Side chain swaps in a nanobody against a polyketide cyclase

The target is a polyketide cyclase from Eubacteriales, possibly a single domain of it.

Target sequence: MKKFEAQVSLMTGKSDKEIWDIWTDIANWTKWDDSTKVEIDGAFQVGSTIRCHTEGDDEPRCMTIVSVKENEEFTDQTVLPFGKITTSHIIKSFEGNIQVTHKIVAEMNDDMAAMFGTEIFPHIQSGIFEALNRLINL

Starting nanobody, numbered sequentially rather than by an antibody scheme: QVQLVESGGGLVQAGGSLRLSCAASGSTGIFKIMGWYRQAPGKQRDFLAVILSSGSTAYADSVKGRFTISRDNAKNTAYLQMNSLKVEDTAVYYCAAALRLSDLISYWGQGTQVTVSS

Predicted starting complex, target first:
């Protein structure tokens, strides 16, 4: 199993509550996430599934919430036949400023790792920066 | 709903060849990733080969030079050409696929048995 990690941390003038409200407002993820529609199968809580639809795709990307700490963090996870993707979303305070972090950890089968690293993971990396940048500028 | 159906398995003598097919149905889009795994009794499921819709491929070291993955995007079908088969290639062979590059593998087939006799 090979591990690929990427994270982006940006400072914002928004409060922790403002960031939390943006993250939990699932239907409006389309304002910062590269999706055409986003749904959740219940409350924003551990065990709920978030479904992200993208233009041209018949099936949504499905992520299960595995951790929630209100105004601090949430983590989702997708378990796949070739690997697992874990995405963490973290708020930290520094002397009156708020740092927002989006972190992704992809665990991949060893034999697929070289192709994943060259052909697939760079798209994931650019996506997390672009999404977070849009989010803090809402 | 998406289904992957493998075919082409069976009994073959060592040194022989088989061609496996994986037909995908229930999607209006092209799978960005299609691949093959196998599982022998009492073993973990092993990666064999993967092909992207772009045509890019990767192979496990154990099958390089003997196995070739290909695909027909119009038919939403992947193929595994297996040459120079050995008794240790005996396993259930599984097709796997994903609709997007970011999804890795979202779907598995039911599996098809390949048995190589000496």
């Amino acid at each position: 199993m090979k591990k690929f990690e990427a994270q982006v941390s940006l400072m914002t003038g928004k409060s922790d509550k403002e960031i939390w409200d943006i993250w939990t407002d699932i239907a409006n993820w389309t304002k910062w996430d590269d999706s055409t529609k986003v749904e959740i199968d219940g409350a924003f809580q551990v065990g709920s599934t978030i479904r992200c639809h993208t233009e041209g795709d018949d099936e949504p990307r499905c992520m299960t919430i595995v951790s929630v700490k209100e105004n601090e963090e949430f983590t989702d996870q997708t378990v796949l036949p070739f690997g697992k993707i874990t995405t963490s979303h973290i708020i930290k305070s520094f002397e009156g400023n708020i740092q927002v972090t989006h972190k992704i950890v992809a665990e991949m089968n060893d034999d697929m790792a070289a192709m994943f690293g060259t052909e697939i993971f760079p798209h994931i990396q650019s996506g997390i920066f672009e999404a977070l940048n849009r989010l803090i500028n809402l | 709903q998406v289904q992957l159906v493998e075919s082409g398995g069976g009994l073959v003598q060592a040194g022989g060849s088989l061609r496996l097919s994986c037909a995908a149905s229930g999607s209006t889009g092209i799978f960005k990733i299609m691949g093959w795994y196998r599982q022998a009794p009492g073993k973990q499921r092993d990666f064999l080969a993967v092909i992207l819709s772009s045509g890019s491929t990767a192979y496990a070291d154990s099958v390089k030079g003997r196995f070739t993955i290909s695909r027909d995007n119009a038919k939403n079908t992947a193929y595994l050409q297996m040459n120079s088969l050995k008794v240790e290639d005996t396993a259930v062979y599984y097709c796997a696929a994903a609709l997007r590059l970011s999804d890795l593998i979202s779907y598995w087939g039911q599996g098809t048995q390949v048995t190589v006799s000496s």

All structures and binding effects here are computed predictions, not measurements.

Q: The first trial is I105A/Y107R, in the binder's CDR3. I105 rests against target F82, and Y107 grazes target E59. What does this pair do to the interaction?

A: Nothing notable is predicted, so the starting design remains the current lead. A105 sits against target R61, while R107 finds no steady partner. Neither original side chain seems essential here.

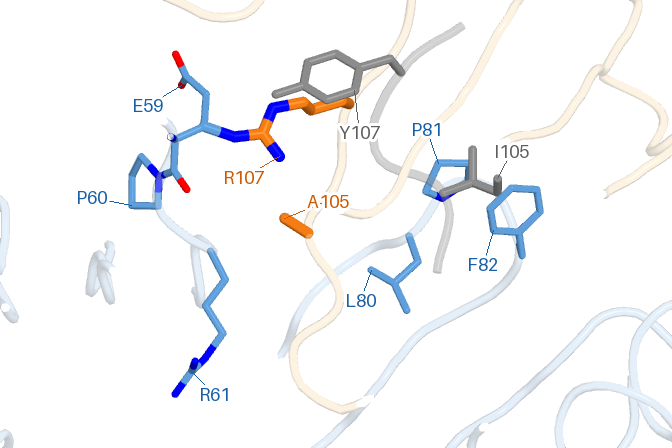
I105A/Y107R near target E59, R61 and F82, with old side chains gray, new ones orange and target residues blue. Dashes in these pictures mark polar contacts in a single prediction; only those that persist from model to model count as bonds in the text.

Q: In CDR3, A96 has no steady target contact, and Y107 only brushes target E59. Does the binder bind better with A96L/Y107E?

A: No, predicted binding is worse, and the complex has no reliable placement. Glutamate may repel target E59, or leucine may crowd the loop's base.

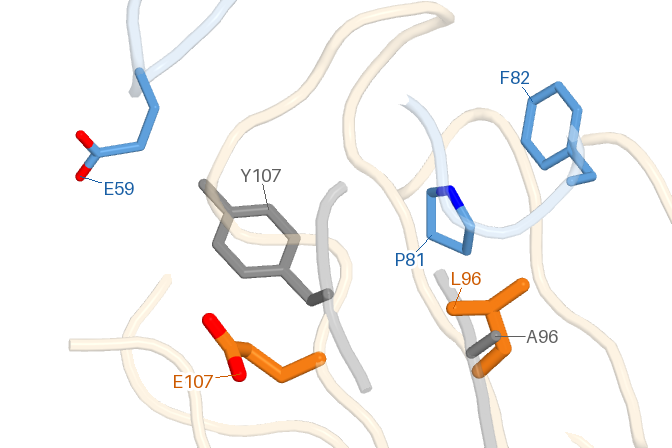
A96L/Y107E near target E59, P81 and F82.

Q: L52, in CDR2, lies against target M115 and E119. Is L52F likely to harm binding?

A: Yes, it is likely harmful. The binder's position becomes uncertain, perhaps because a rigid ring fits this helical surface less well than leucine.

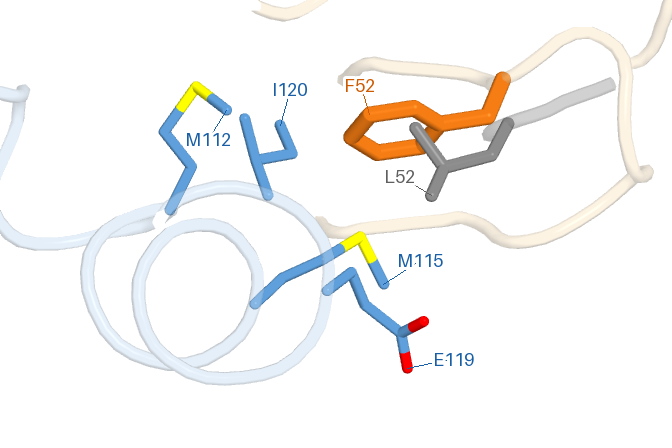
L52F near target M115, E119 and I120.

Q: CDR2's S56 skims target M115 and E119, while CDR3's R100 and Y107 lightly touch target T54 and E59, respectively. With S56D/R100F/Y107D, is binding tightened or loosened?

A: Loosened, by the prediction, with no dependable model of the complex. Adding two negative charges and removing a positive one probably suits this acidic surface poorly.

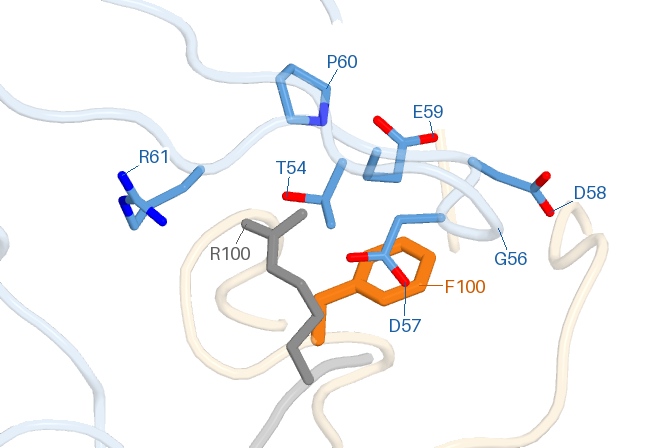
R100F, laid onto the earlier pose, beside target T54, D57, D58 and E59.

Q: CDR3's I105 leans on target F82. Is the I105L variant expected to keep, gain or lose binding?

A: It is likely to keep it, and the current lead stays. Leucine also meets target F82, and binder V50 picks up target M112. The two similarly sized, greasy side chains appear interchangeable here.

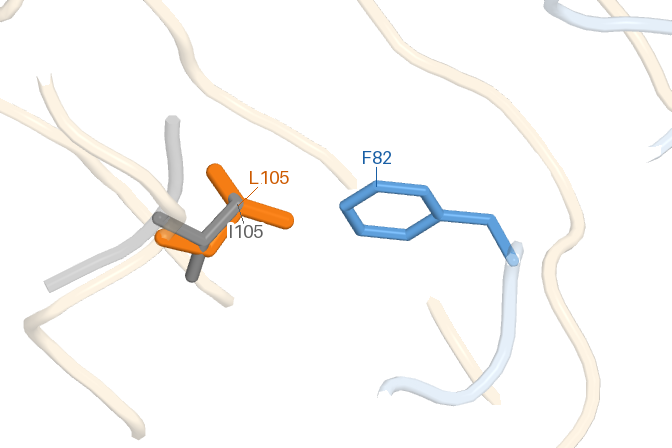
I105L beside target F82, with the old binder laid onto the new pose.

Q: I105W puts a much larger side chain at that same contact with target F82. How does it compare with the current lead?

A: It probably underperforms, and no convincing binding arrangement emerges. Since alanine and leucine are tolerated, the broad ring may simply be too bulky.

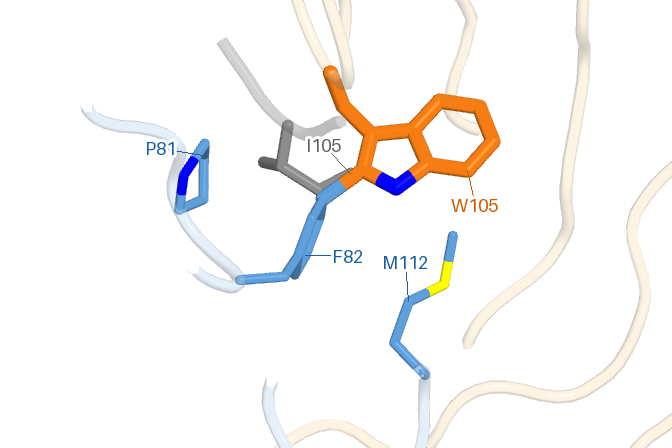
I105W near target P81, F82 and M112.

Q: What does I105W/Y107E do to the interaction, replacing CDR3's contact with target F82 and its faint one with target E59?

A: It is predicted to loosen it, leaving the docking unresolved. I105W does poorly alone, so this says little about glutamate, except that it offers no rescue.

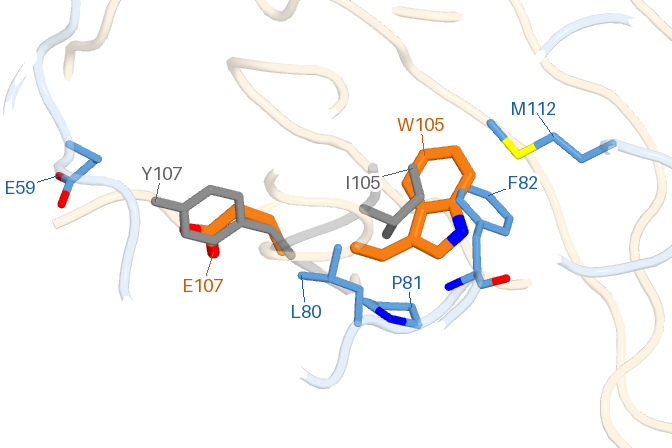
I105W/Y107E, laid onto the earlier pose, near target E59, P81 and F82.

Q: CDR2's S56 makes only glancing contact with target M115 and E119. Does the binder bind better with S56Y?

A: No, it is expected to bind worse, and cannot be placed reliably. There may be room for only a small residue beside this target helix.

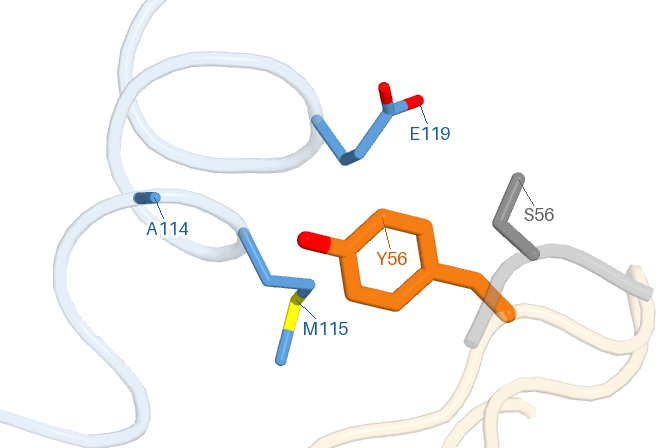
S56Y near target A114, M115 and E119.

Q: In CDR3, L104 nestles against target L80 and I85, and I105 against target F82. Is L104W/I105E likely to harm binding?

A: No, it is likely beneficial, and becomes the current lead. W104 reaches target F82, I85, F116 and I124, while E105 has no steady partner. Binder W108 shifts from target P81 to E59. Tryptophan filling a hydrophobic pocket could explain the gain, though neither swap is tested alone.

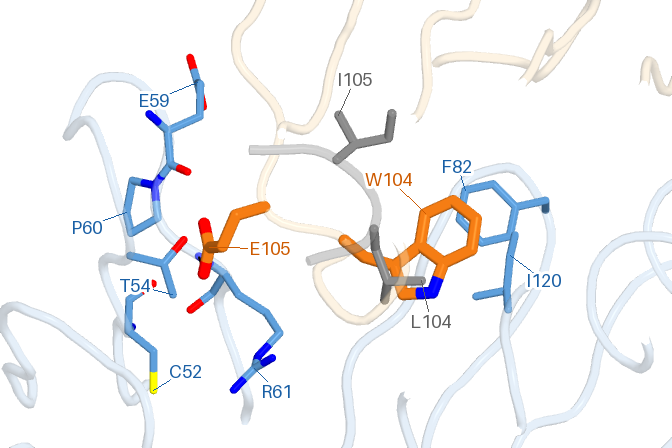
L104W/I105E near target E59, R61, F82 and I120, with the old binder laid onto the new pose.

Q: In the current lead, CDR2's L52 touches target M115 and E119, and S56 hydrogen-bonds to that E119. CDR3's Y107 rests on target G56 and hydrogen-bonds to the backbone of target E55 and G56. With L52Y/S56W/Y107N, is binding tightened or loosened?

A: Greatly loosened, in the prediction, with no trustworthy pose. Rings at 52 and 56 each fared poorly alone, so crowding is plausible, and Y107's bonds may be missed too.

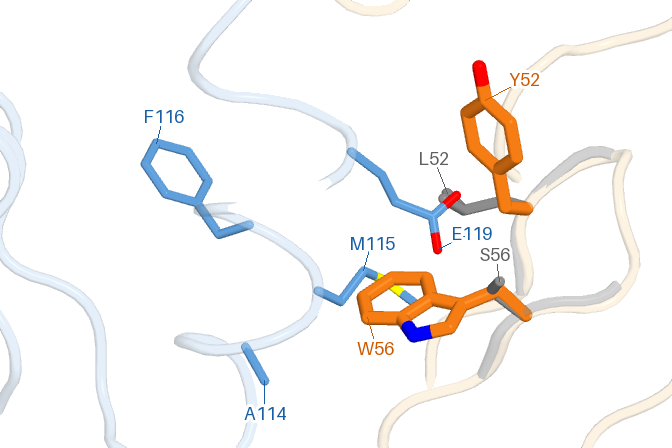
L52Y/S56W, laid onto the earlier pose, near target M115, F116 and E119.

Q: Y59, in the binder's CDR2, just reaches target D111. Is Y59G expected to keep, gain or lose binding?

A: It is likely to lose binding. Glycine keeps the same marginal touch, so the contacts do not explain this. Tyrosine might support the nanobody's own fold.

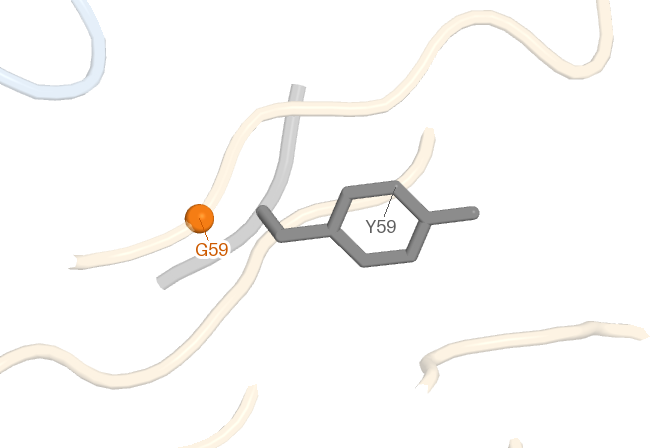
Y59G, with no target residue close enough to draw.

Q: CDR2's L52 sits on target M115 and E119, and CDR3's W104 among target F82, I85, F116 and I124. How does L52K/W104Y compare with the current lead?

A: It probably underperforms by a wide margin, and its placement is unclear. Both swaps bring polar groups to largely greasy sites, which may cost more than lysine could gain from target E119.

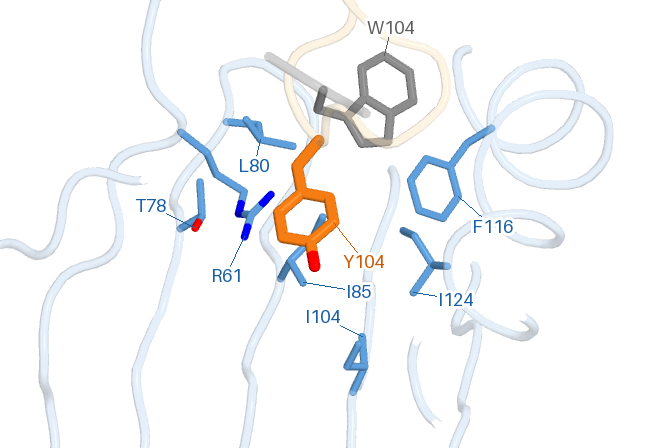
W104Y among target L80, I85, F116 and I124.

Q: In CDR2, S56 hydrogen-bonds to target E119 and A58 touches target M115. CDR3's S106 grazes target E59. What does S56N/A58I/S106H do to the interaction?

A: It is predicted to loosen it sharply, and the model settles on no clear arrangement. Larger residues may crowd CDR2 against the helix, but the three effects cannot be separated.

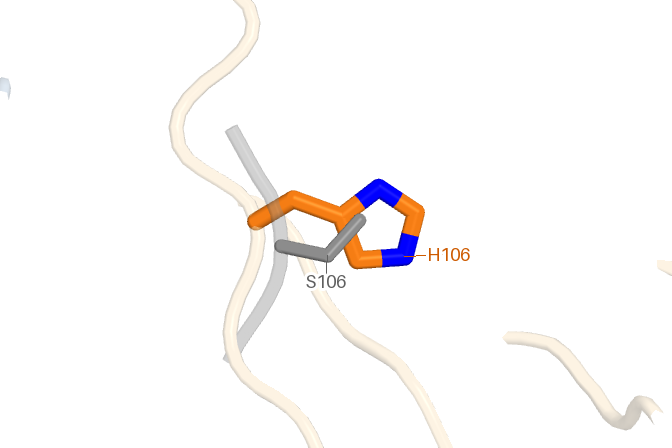
S106H, laid onto the earlier pose, with no target residue close enough to draw.

Q: In CDR3, D103 brushes target T54, W104 contacts target F82, I85, F116 and I124, and E105 has no steady partner. Does the binder bind better with D103N/W104L/E105K?

A: Yes, far better by prediction, making this the current lead. N103 hydrogen-bonds to target T54 and rests on target R61. The restored L104 meets target L80, F82, I120 and I124. K105 lies along target D57, E59, P60 and R61, forming a salt bridge with E59 and a hydrogen bond to P60's backbone.

Elsewhere, binder V2 gains target D58 and binder A96 gains target P81, while binder D61 and W108 lose their links to target D111 and E59, respectively. Shedding two acids and adding a lysine plausibly suits the acidic loop, though no single swap can take the credit.

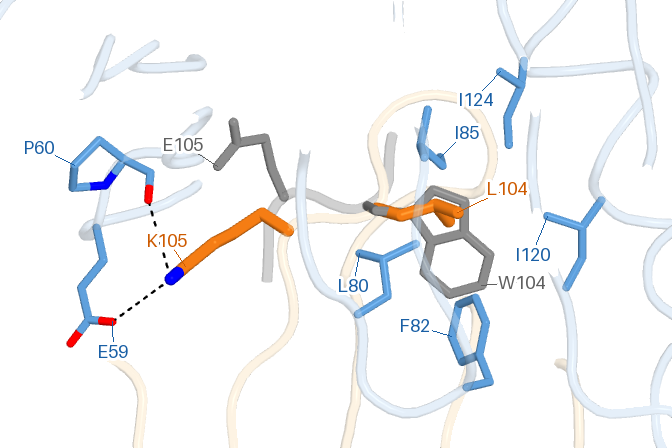
W104L/E105K near target E59, P60, L80, F82 and I124.

Q: CDR3's S106 now rests against target P81. Is S106M likely to harm binding?

A: No, it is likely beneficial, and is carried forward. Methionine covers target P81 and F82, probably supplying hydrophobic contact that serine cannot. Binder Y107 gains a hydrogen bond to target D58. That apparently helps offset the loss of three links: binder A96 to target P81, N103 to target T54, and L104 to target I120.

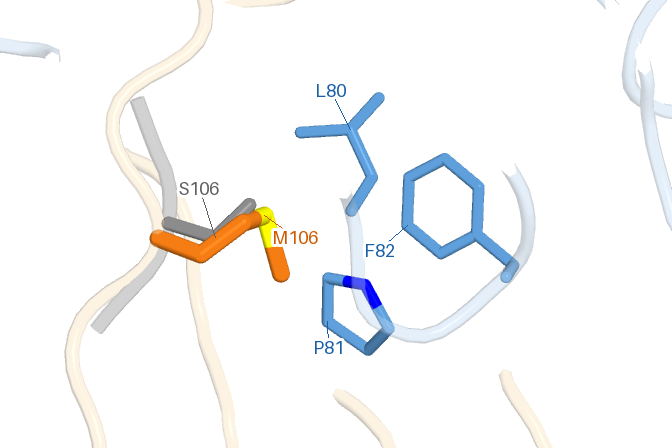
S106M beside target L80, P81 and F82.

This last variant is the best overall. It carries D103N/I105K/S106M relative to the start and is predicted to bind far better, with a confidently modelled interface.

Final sequence: QVQLVESGGGLVQAGGSLRLSCAASGSTGIFKIMGWYRQAPGKQRDFLAVILSSGSTAYADSVKGRFTISRDNAKNTAYLQMNSLKVEDTAVYYCAAALRLSNLKMYWGQGTQVTVSS

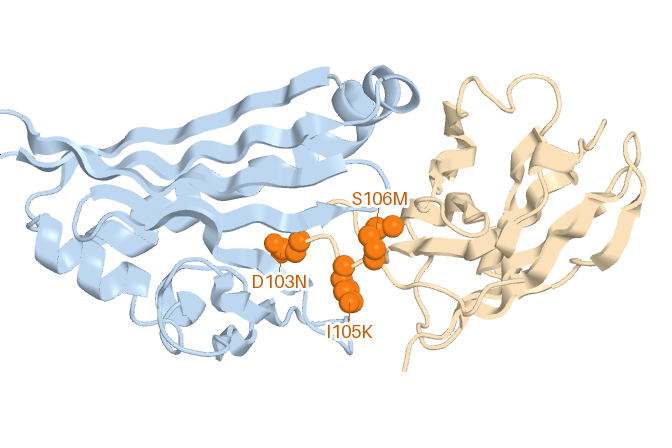
The final complex, with the target pale blue, the binder pale orange and side chains that differ from the start as orange spheres.

The predictions favor a CDR3 that serves two kinds of surface. Toward the target's acidic loop, they favor positive and polar side chains: binder R100 and K105 form salt bridges with target D57 and E59, Y107 hydrogen-bonds to target D57 and D58, and N103 to neighboring target R61. Toward the hydrophobic patch of target L80, P81, F82 and I124, they favor leucine at binder 104 (tryptophan also fits) and methionine at 106, supported by framework Y37 and W108.

Along the target helix bearing M112, M115 and E119, they favor keeping CDR2 compact, with binder V50, L52 and A58 for packing, and S54 and S56 for hydrogen bonds to target E119. They disfavor rings at binder 52 and 56, tryptophan at 105 and glycine at 59. Extra negative charge near the acidic loop also looks risky, though that evidence comes only from combined swaps, and one improved design did carry E105.